Researcher: What is the target, and where does the binder sit?

Modeller: It is a DUF6398 domain-containing protein from a Phycisphaerae bacterium, possibly just one domain of it. A nanobody covers a mostly helical patch and the neighboring loops. Every structure and binding outcome here is a prediction, and nothing is measured.

Researcher: The target sequence is: MAAQPQIDERSCRESLERFFGDHPDTATQRRALKALRLLAACETPLRGKPEGWAAGIIYSLANQDRRACGVPGLLNSEVEALFGVSIGTIRKRAAQIERLLAV

The starting nanobody, numbered sequentially rather than by an antibody scheme, is: QVQLQESGGGVVGPGGSLRLACAFSGRTSSIYLAAWFRQTPGEERDFVAAIFLSDGGTSYGDFVEGRFTITRDNAKNTVNLQMNFLKPEDTADYYCAAFVKRGSGGSQAYWGQGTQVTVSS

One variant combines A35M, F99Y and S107F in the binder. A35 grazes target A81, F99 rests on S77 and E78, and S107 hydrogen-bonds to E78. What happens?

Modeller: It is far less likely to bind, by the model, and has no reliable pose. All three side chains grow, so crowding is plausible, but none can be singled out.

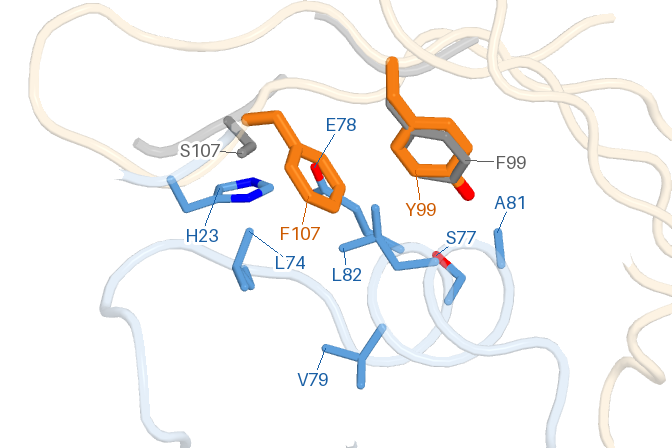
S107F and F99Y laid onto the earlier pose near target S77, E78 and A81, with old side chains gray, new ones orange and target residues blue. Dashes in these pictures mark polar contacts in a single prediction; a bond that most other predictions lack is treated as absent in the text.

Researcher: What about Y32Q, L33F and K101H in the starting design? Y32 lies against target D22, H23 and L82 and hydrogen-bonds to H23 and E78. L33 touches A81 and L82, and K101 bonds to the backbone of D22.

Modeller: The modelled interface deteriorates sharply, leaving no dependable placement. Disturbing polar and nonpolar contacts together may be too much.

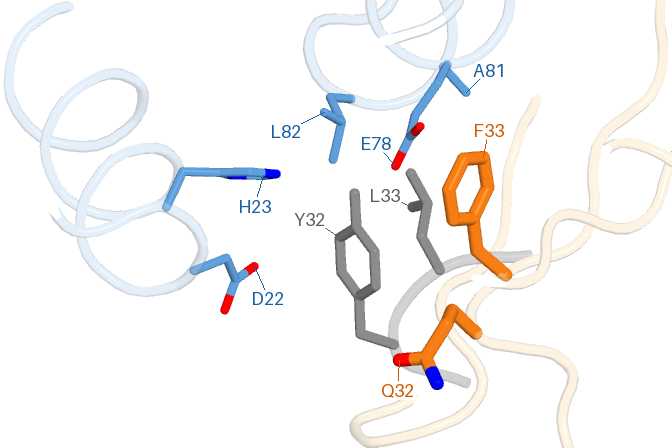
L33F and Y32Q near target D22, H23, E78, A81 and L82.

Researcher: And L33G, D55H and F99L? Binder L33 and F99 cover the target helix running from S77 to L82, while D55 forms a salt bridge with R18.

Modeller: This is expected to be a much weaker binder, and its position is uncertain. Less nonpolar bulk and the loss of a negative charge could both contribute.

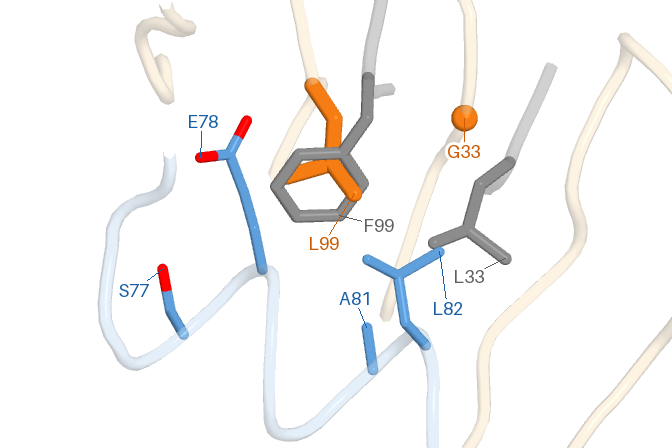
F99L and L33G beside target S77, E78, A81 and L82.

Researcher: How does S59R fare? This CDR2 serine only brushes target A81 and G84.

Modeller: The modelled interaction gets much stronger, making this the best design so far. R59 reaches target E51, L82, F83 and G84 and hydrogen-bonds to the L82 backbone, while binder Y32 gains packing on E78. The long side chain probably fills unused space at the helix end, outweighing the like charge of nearby target R18.

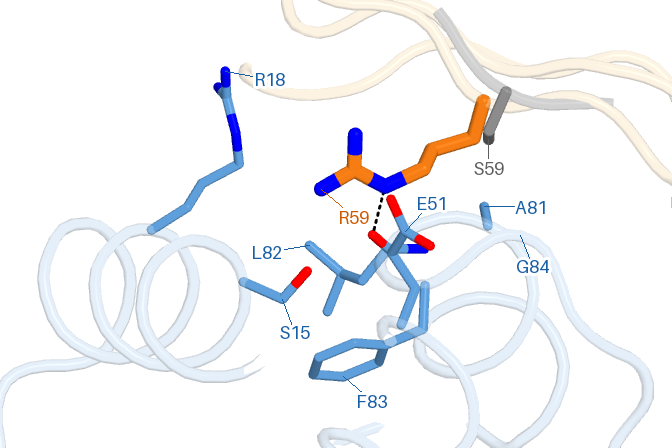
S59R among target R18, E51, L82, F83 and G84.

Researcher: With R59 in place, what does F52Y do? F52, also in CDR2, leans on target R18 and L82.

Modeller: It is computed to be unfavorable. Y52 keeps those contacts and adds a hydrogen bond to D22, but binder Y32 loses its bond to H23 and its packing on D22 and E78. The new bond seems to come at a neighbor's expense.

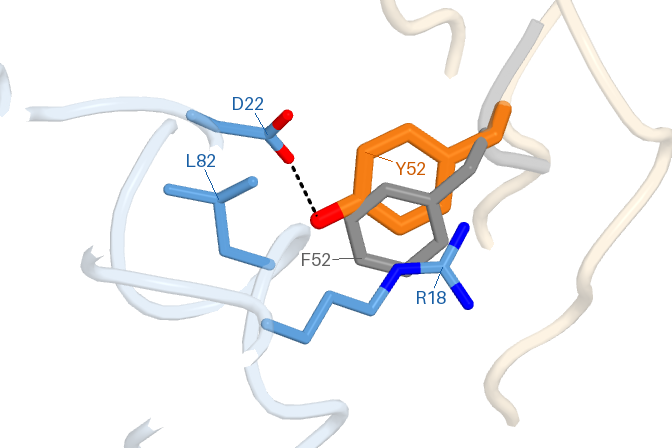
F52Y with target R18, D22 and L82.

Researcher: Consider K101N. In the best design so far, this CDR3 lysine touches target D22 and H23, with both a salt bridge and a backbone hydrogen bond to D22.

Modeller: The modelled interaction is essentially unchanged, and K101 stays. N101 hardly reaches either residue, and binder Y32 stops packing on E78. The salt bridge apparently adds little, perhaps because water competes for it.

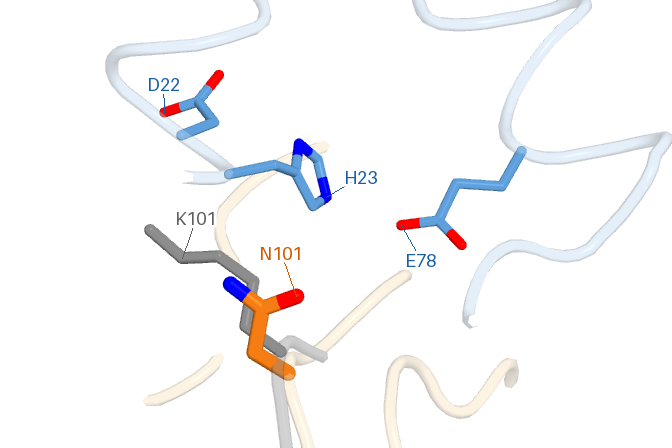
K101N near target D22, H23 and E78.

Researcher: What of F52W, T58A and A109N? F52 contacts target R18 and L82, T58 has no lasting contact, and A109 in CDR3 skims L75.

Modeller: The modelled interface improves, and all three are carried forward. W52 keeps its packing and hydrogen-bonds to D22, N109 settles against L75, and binder F99 gains A81. A58 stays clear of the target. Tyrosine at 52 also bonds to D22, so that bond alone is an unlikely explanation, and the credit remains shared.

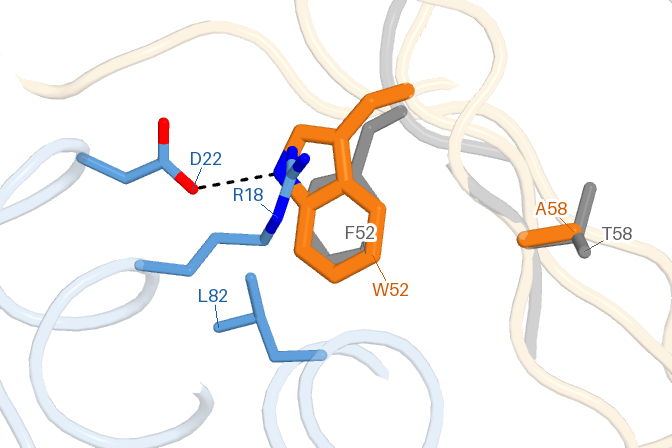
F52W and T58A, with target R18, D22 and L82.

Researcher: Suppose that design takes A50Y, R59N and F99K. A50 sits on target A81, R59 spans E51, F83 and G84 and bonds to the L82 backbone, and F99 covers S77, E78 and A81.

Modeller: The combination is computed to be strongly unfavorable, with no credible pose. Tyrosine may not fit over A81, asparagine lacks arginine's reach, and lysine replaces a flat ring with a charge. Any of these could matter.

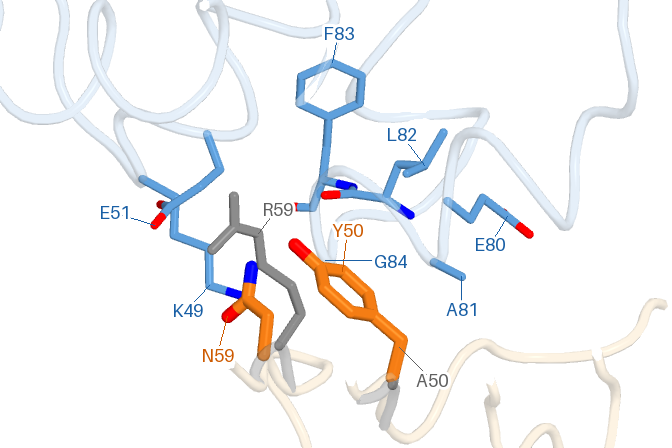
R59N and A50Y laid onto the earlier pose, near target E51, A81, L82, F83 and G84.

Researcher: And Y32F alone? The CDR1 tyrosine rests on target D22 and L82 and hydrogen-bonds to H23 and E78.

Modeller: The variant is less likely to bind, by the model. F32 keeps the packing but forms neither hydrogen bond. Only the hydroxyl is removed, which suggests those bonds are useful.

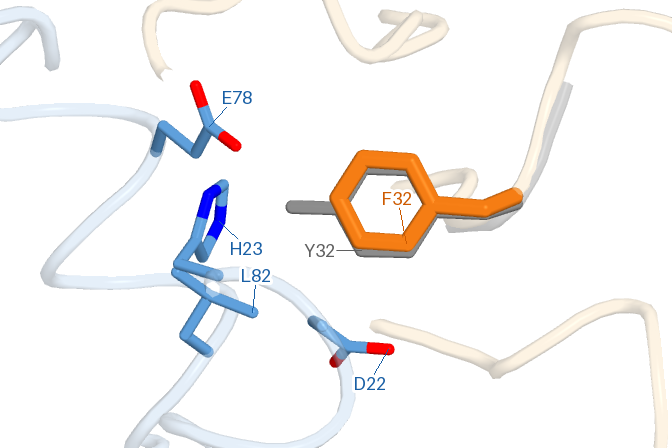
Y32F among target D22, H23, E78 and L82.

Researcher: What follows from Y32N, R59P and K101Y? Y32 bridges target H23 and E78, R59 lies by F83 and G84, and K101 pairs with D22.

Modeller: The modelled interaction gets far weaker, and no convincing complex emerges. Asparagine and proline probably cannot reach as far as the residues they replace, and proline may distort the binder's strand. The contributions cannot be separated.

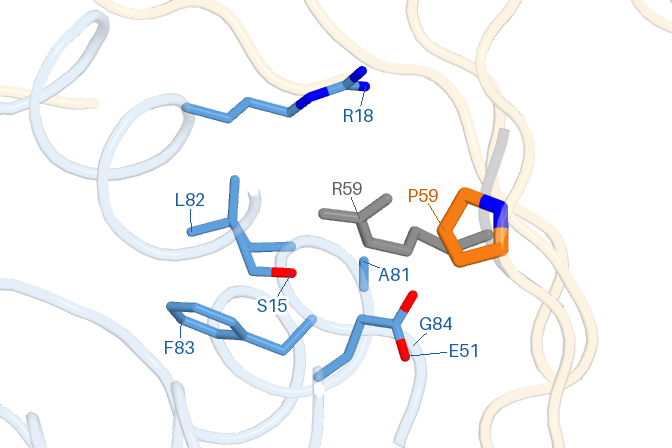
R59P near target E51, L82, F83 and G84.

Researcher: How about F99L by itself? That CDR3 ring lies across target S77, E78 and A81.

Modeller: Expect a much weaker binder on this prediction. L99 touches only E78, binder Y32 loses its hydrogen bond to E78, and N109 leaves L75. Hydrophobicity alone seems insufficient: the broad ring probably covers the helix and steadies the surrounding contacts.

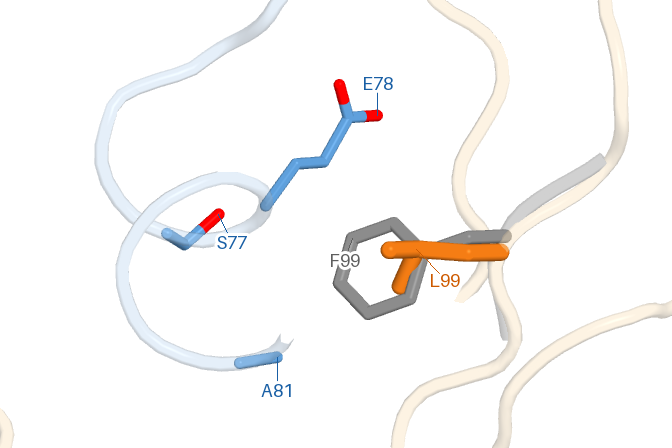
F99L against target S77, E78 and A81.

Researcher: Does G103P change anything? This CDR3 glycine makes no persistent contact with the target.

Modeller: It is computed to be about neutral and is not adopted. P103 also stays off the target, and binder F99 loses its packing on S77. The loop appears to tolerate a more rigid residue here.

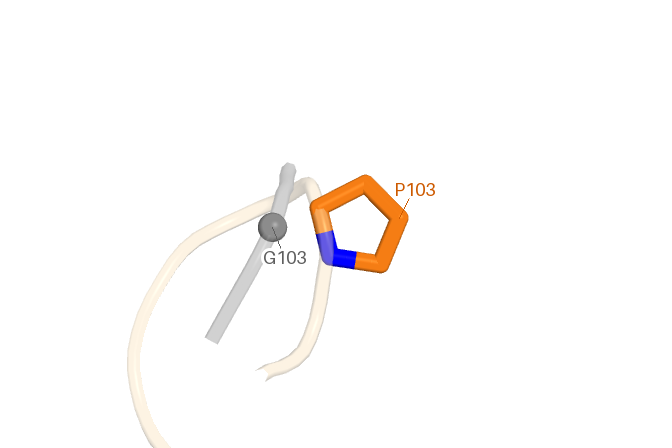
G103P, with no target residue close enough to be drawn.

Researcher: Take D55N, F99V and N109K. D55 pairs with target R18, F99 covers S77, E78 and A81, and N109 touches L75.

Modeller: The modelled interface deteriorates severely and has no trustworthy pose. Shrinking F99 is a suspect, given the leucine result, though neutralizing D55 or placing a charge by L75 may also hurt.

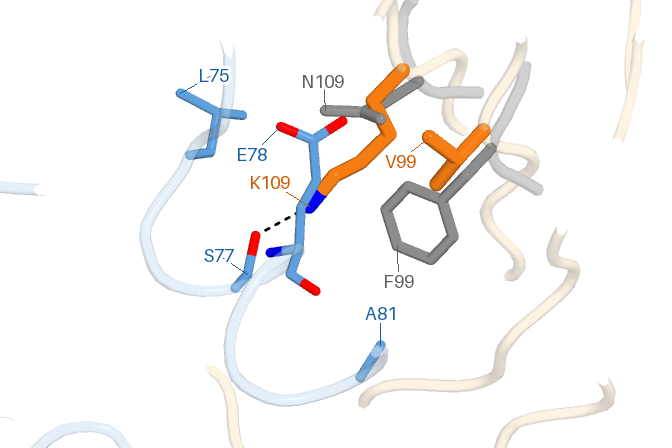
N109K and F99V near target L75, S77, E78 and A81.

Researcher: What do Y32E, A50D and F99Y do together? Y32 bonds to target H23 and E78, A50 touches A81, and F99 lies on S77, E78 and A81.

Modeller: Binding becomes far less likely, by the model, with no well-defined placement. New negative charges near the acidic D22 and E78 and the nonpolar A81 are plausible causes. The effect of Y99 itself is unresolved.

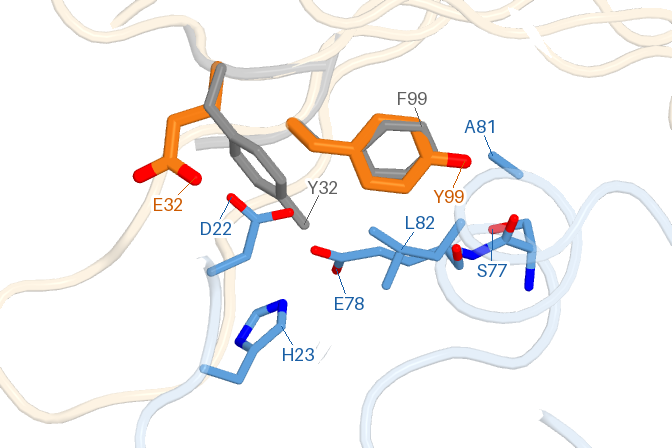
F99Y and Y32E laid onto the earlier pose, near target D22, H23, S77, E78 and A81.

Researcher: And R59K, K101R and S107D? R59 contacts target E51, F83, G84 and the L82 backbone, K101 pairs with D22, and S107 hydrogen-bonds to E78.

Modeller: The modelled interaction gets weaker. K59 forms a salt bridge with E51 and keeps G84, but loses F83 and the backbone bond. R101 only grazes D22, and D107 gives up E78, lying loosely by G73, L74 and L75. The new ion pair apparently fails to offset the combined losses.

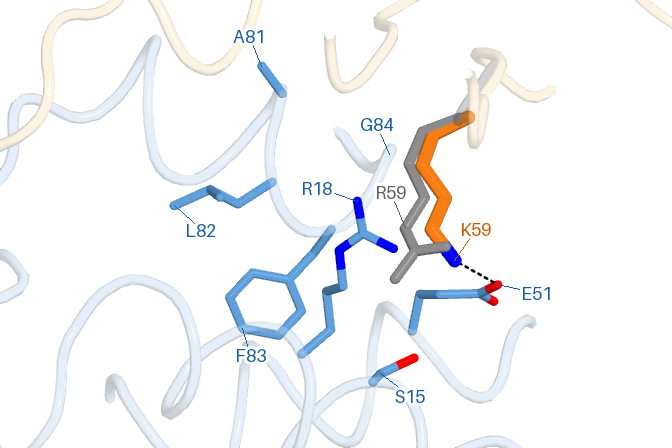
R59K among target E51, L82, F83 and G84.

Researcher: What about G57V in CDR2 with G103P and Q108A in CDR3? None of the original residues touches the target consistently.

Modeller: This variant is expected to be a stronger binder and becomes the best design so far. V57 packs against target R18, P103 and A108 remain out of contact, and binder F99 loses S77. Since G103P alone is neutral, the valine is an appealing explanation, but no variant isolates it.

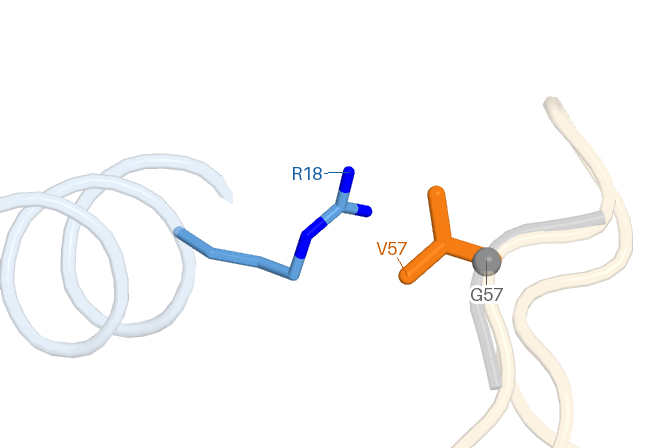
G57V beside target R18.

Researcher: From there, what do Y32M, V57N and G106A give? Y32 packs on target D22 and L82 and bonds to H23 and E78, V57 meets R18, and G106 skims G73 and L74.

Modeller: They are computed to be very unfavorable. M32 retains only D22, while N57 still meets R18 and A106 just brushes G73. Losing the tyrosine's ring and hydroxyl is the likeliest cause, although the other substitutions may contribute.

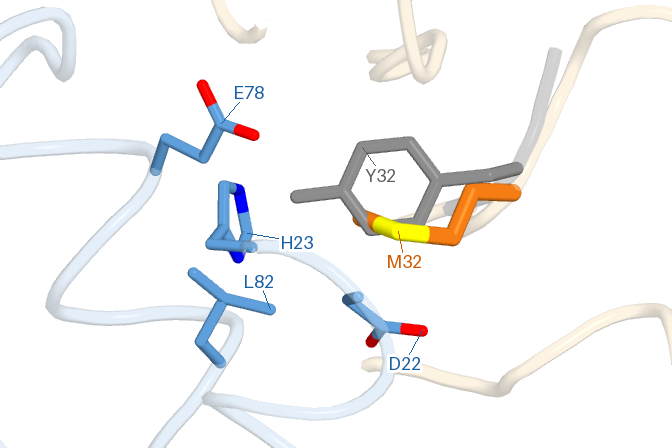
Y32M near target D22, H23, E78 and L82.

Researcher: What does Y32K do alone, replacing the ring on target D22 and L82 and the bonds to H23 and E78?

Modeller: The modelled interface deteriorates greatly. K32 forms a salt bridge with E78 but loses the other contacts. Binder K101 also loses its salt bridge with D22, and S107 its backbone bond to G73. A matching charge seems a poor replacement for the tyrosine's shape and hydrogen bonding.

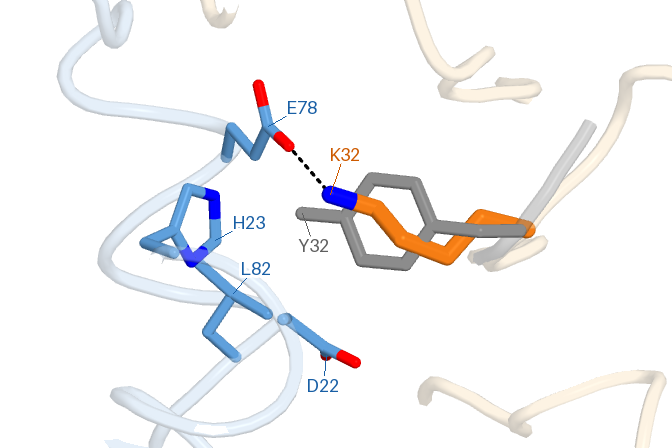
Y32K with target D22, H23, E78 and L82.

Researcher: And Y32E alone, replacing that same tyrosine between target D22, H23, E78 and L82?

Modeller: It is much less likely to bind, by the model. E32 loses the tyrosine's contacts and sits near the like charge of D22, and K101 loses its salt bridge, although binder R59 pairs with E51 and F99 regains S77. Repulsion may contribute, but lysine fares badly too, so the missing tyrosine is probably the common cause.

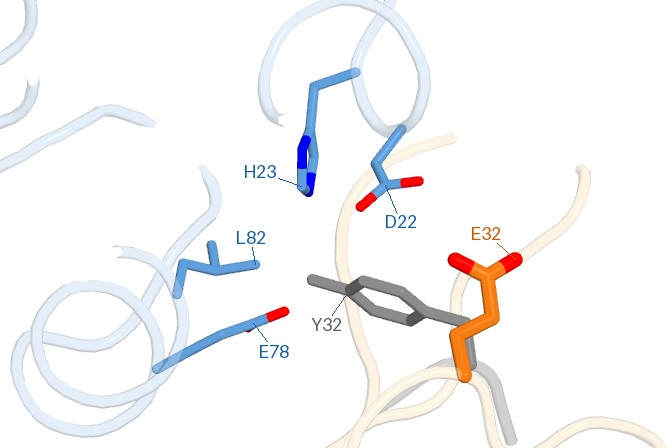
Y32E with target D22, H23, E78 and L82.

Researcher: Which design is best overall?

Modeller: The one carrying F52W, G57V, T58A, S59R, G103P, Q108A and A109N. It is expected to be a far stronger binder than the start, and its interface is predicted with confidence.

Its sequence is: QVQLQESGGGVVGPGGSLRLACAFSGRTSSIYLAAWFRQTPGEERDFVAAIWLSDGVARYGDFVEGRFTITRDNAKNTVNLQMNFLKPEDTADYYCAAFVKRPSGGSANYWGQGTQVTVSS

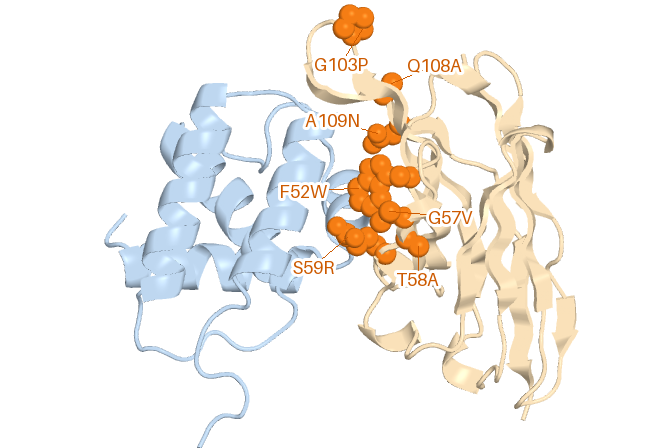
The final complex, with the target pale blue, the binder pale orange and side chains that differ from the start as orange spheres.

Researcher: So what does this target want from a binder?

Modeller: The predictions favor tyrosine at binder position 32, with its ring on target D22 and L82 and its hydroxyl bonding to H23 and E78. They favor phenylalanine at 99 over E78 and A81, and arginine at 59 reaching F83 and G84. Around target R18, the best design has W52, V57 and the acidic D55, while N109 meets L75, though their individual contributions are unresolved. Binder L33, F37, F47, A50 and W111 line the helix from S77 to G84, D62 pairs with K49, and S107 bonds to E78. Positions 101 and 103 appear more forgiving.

The predictions argue against charges at 32, removing that tyrosine's hydroxyl, a smaller aliphatic side chain at 99, and tyrosine at 52. An added hydrogen bond or salt bridge is not favored when it costs the packing and bonds around it.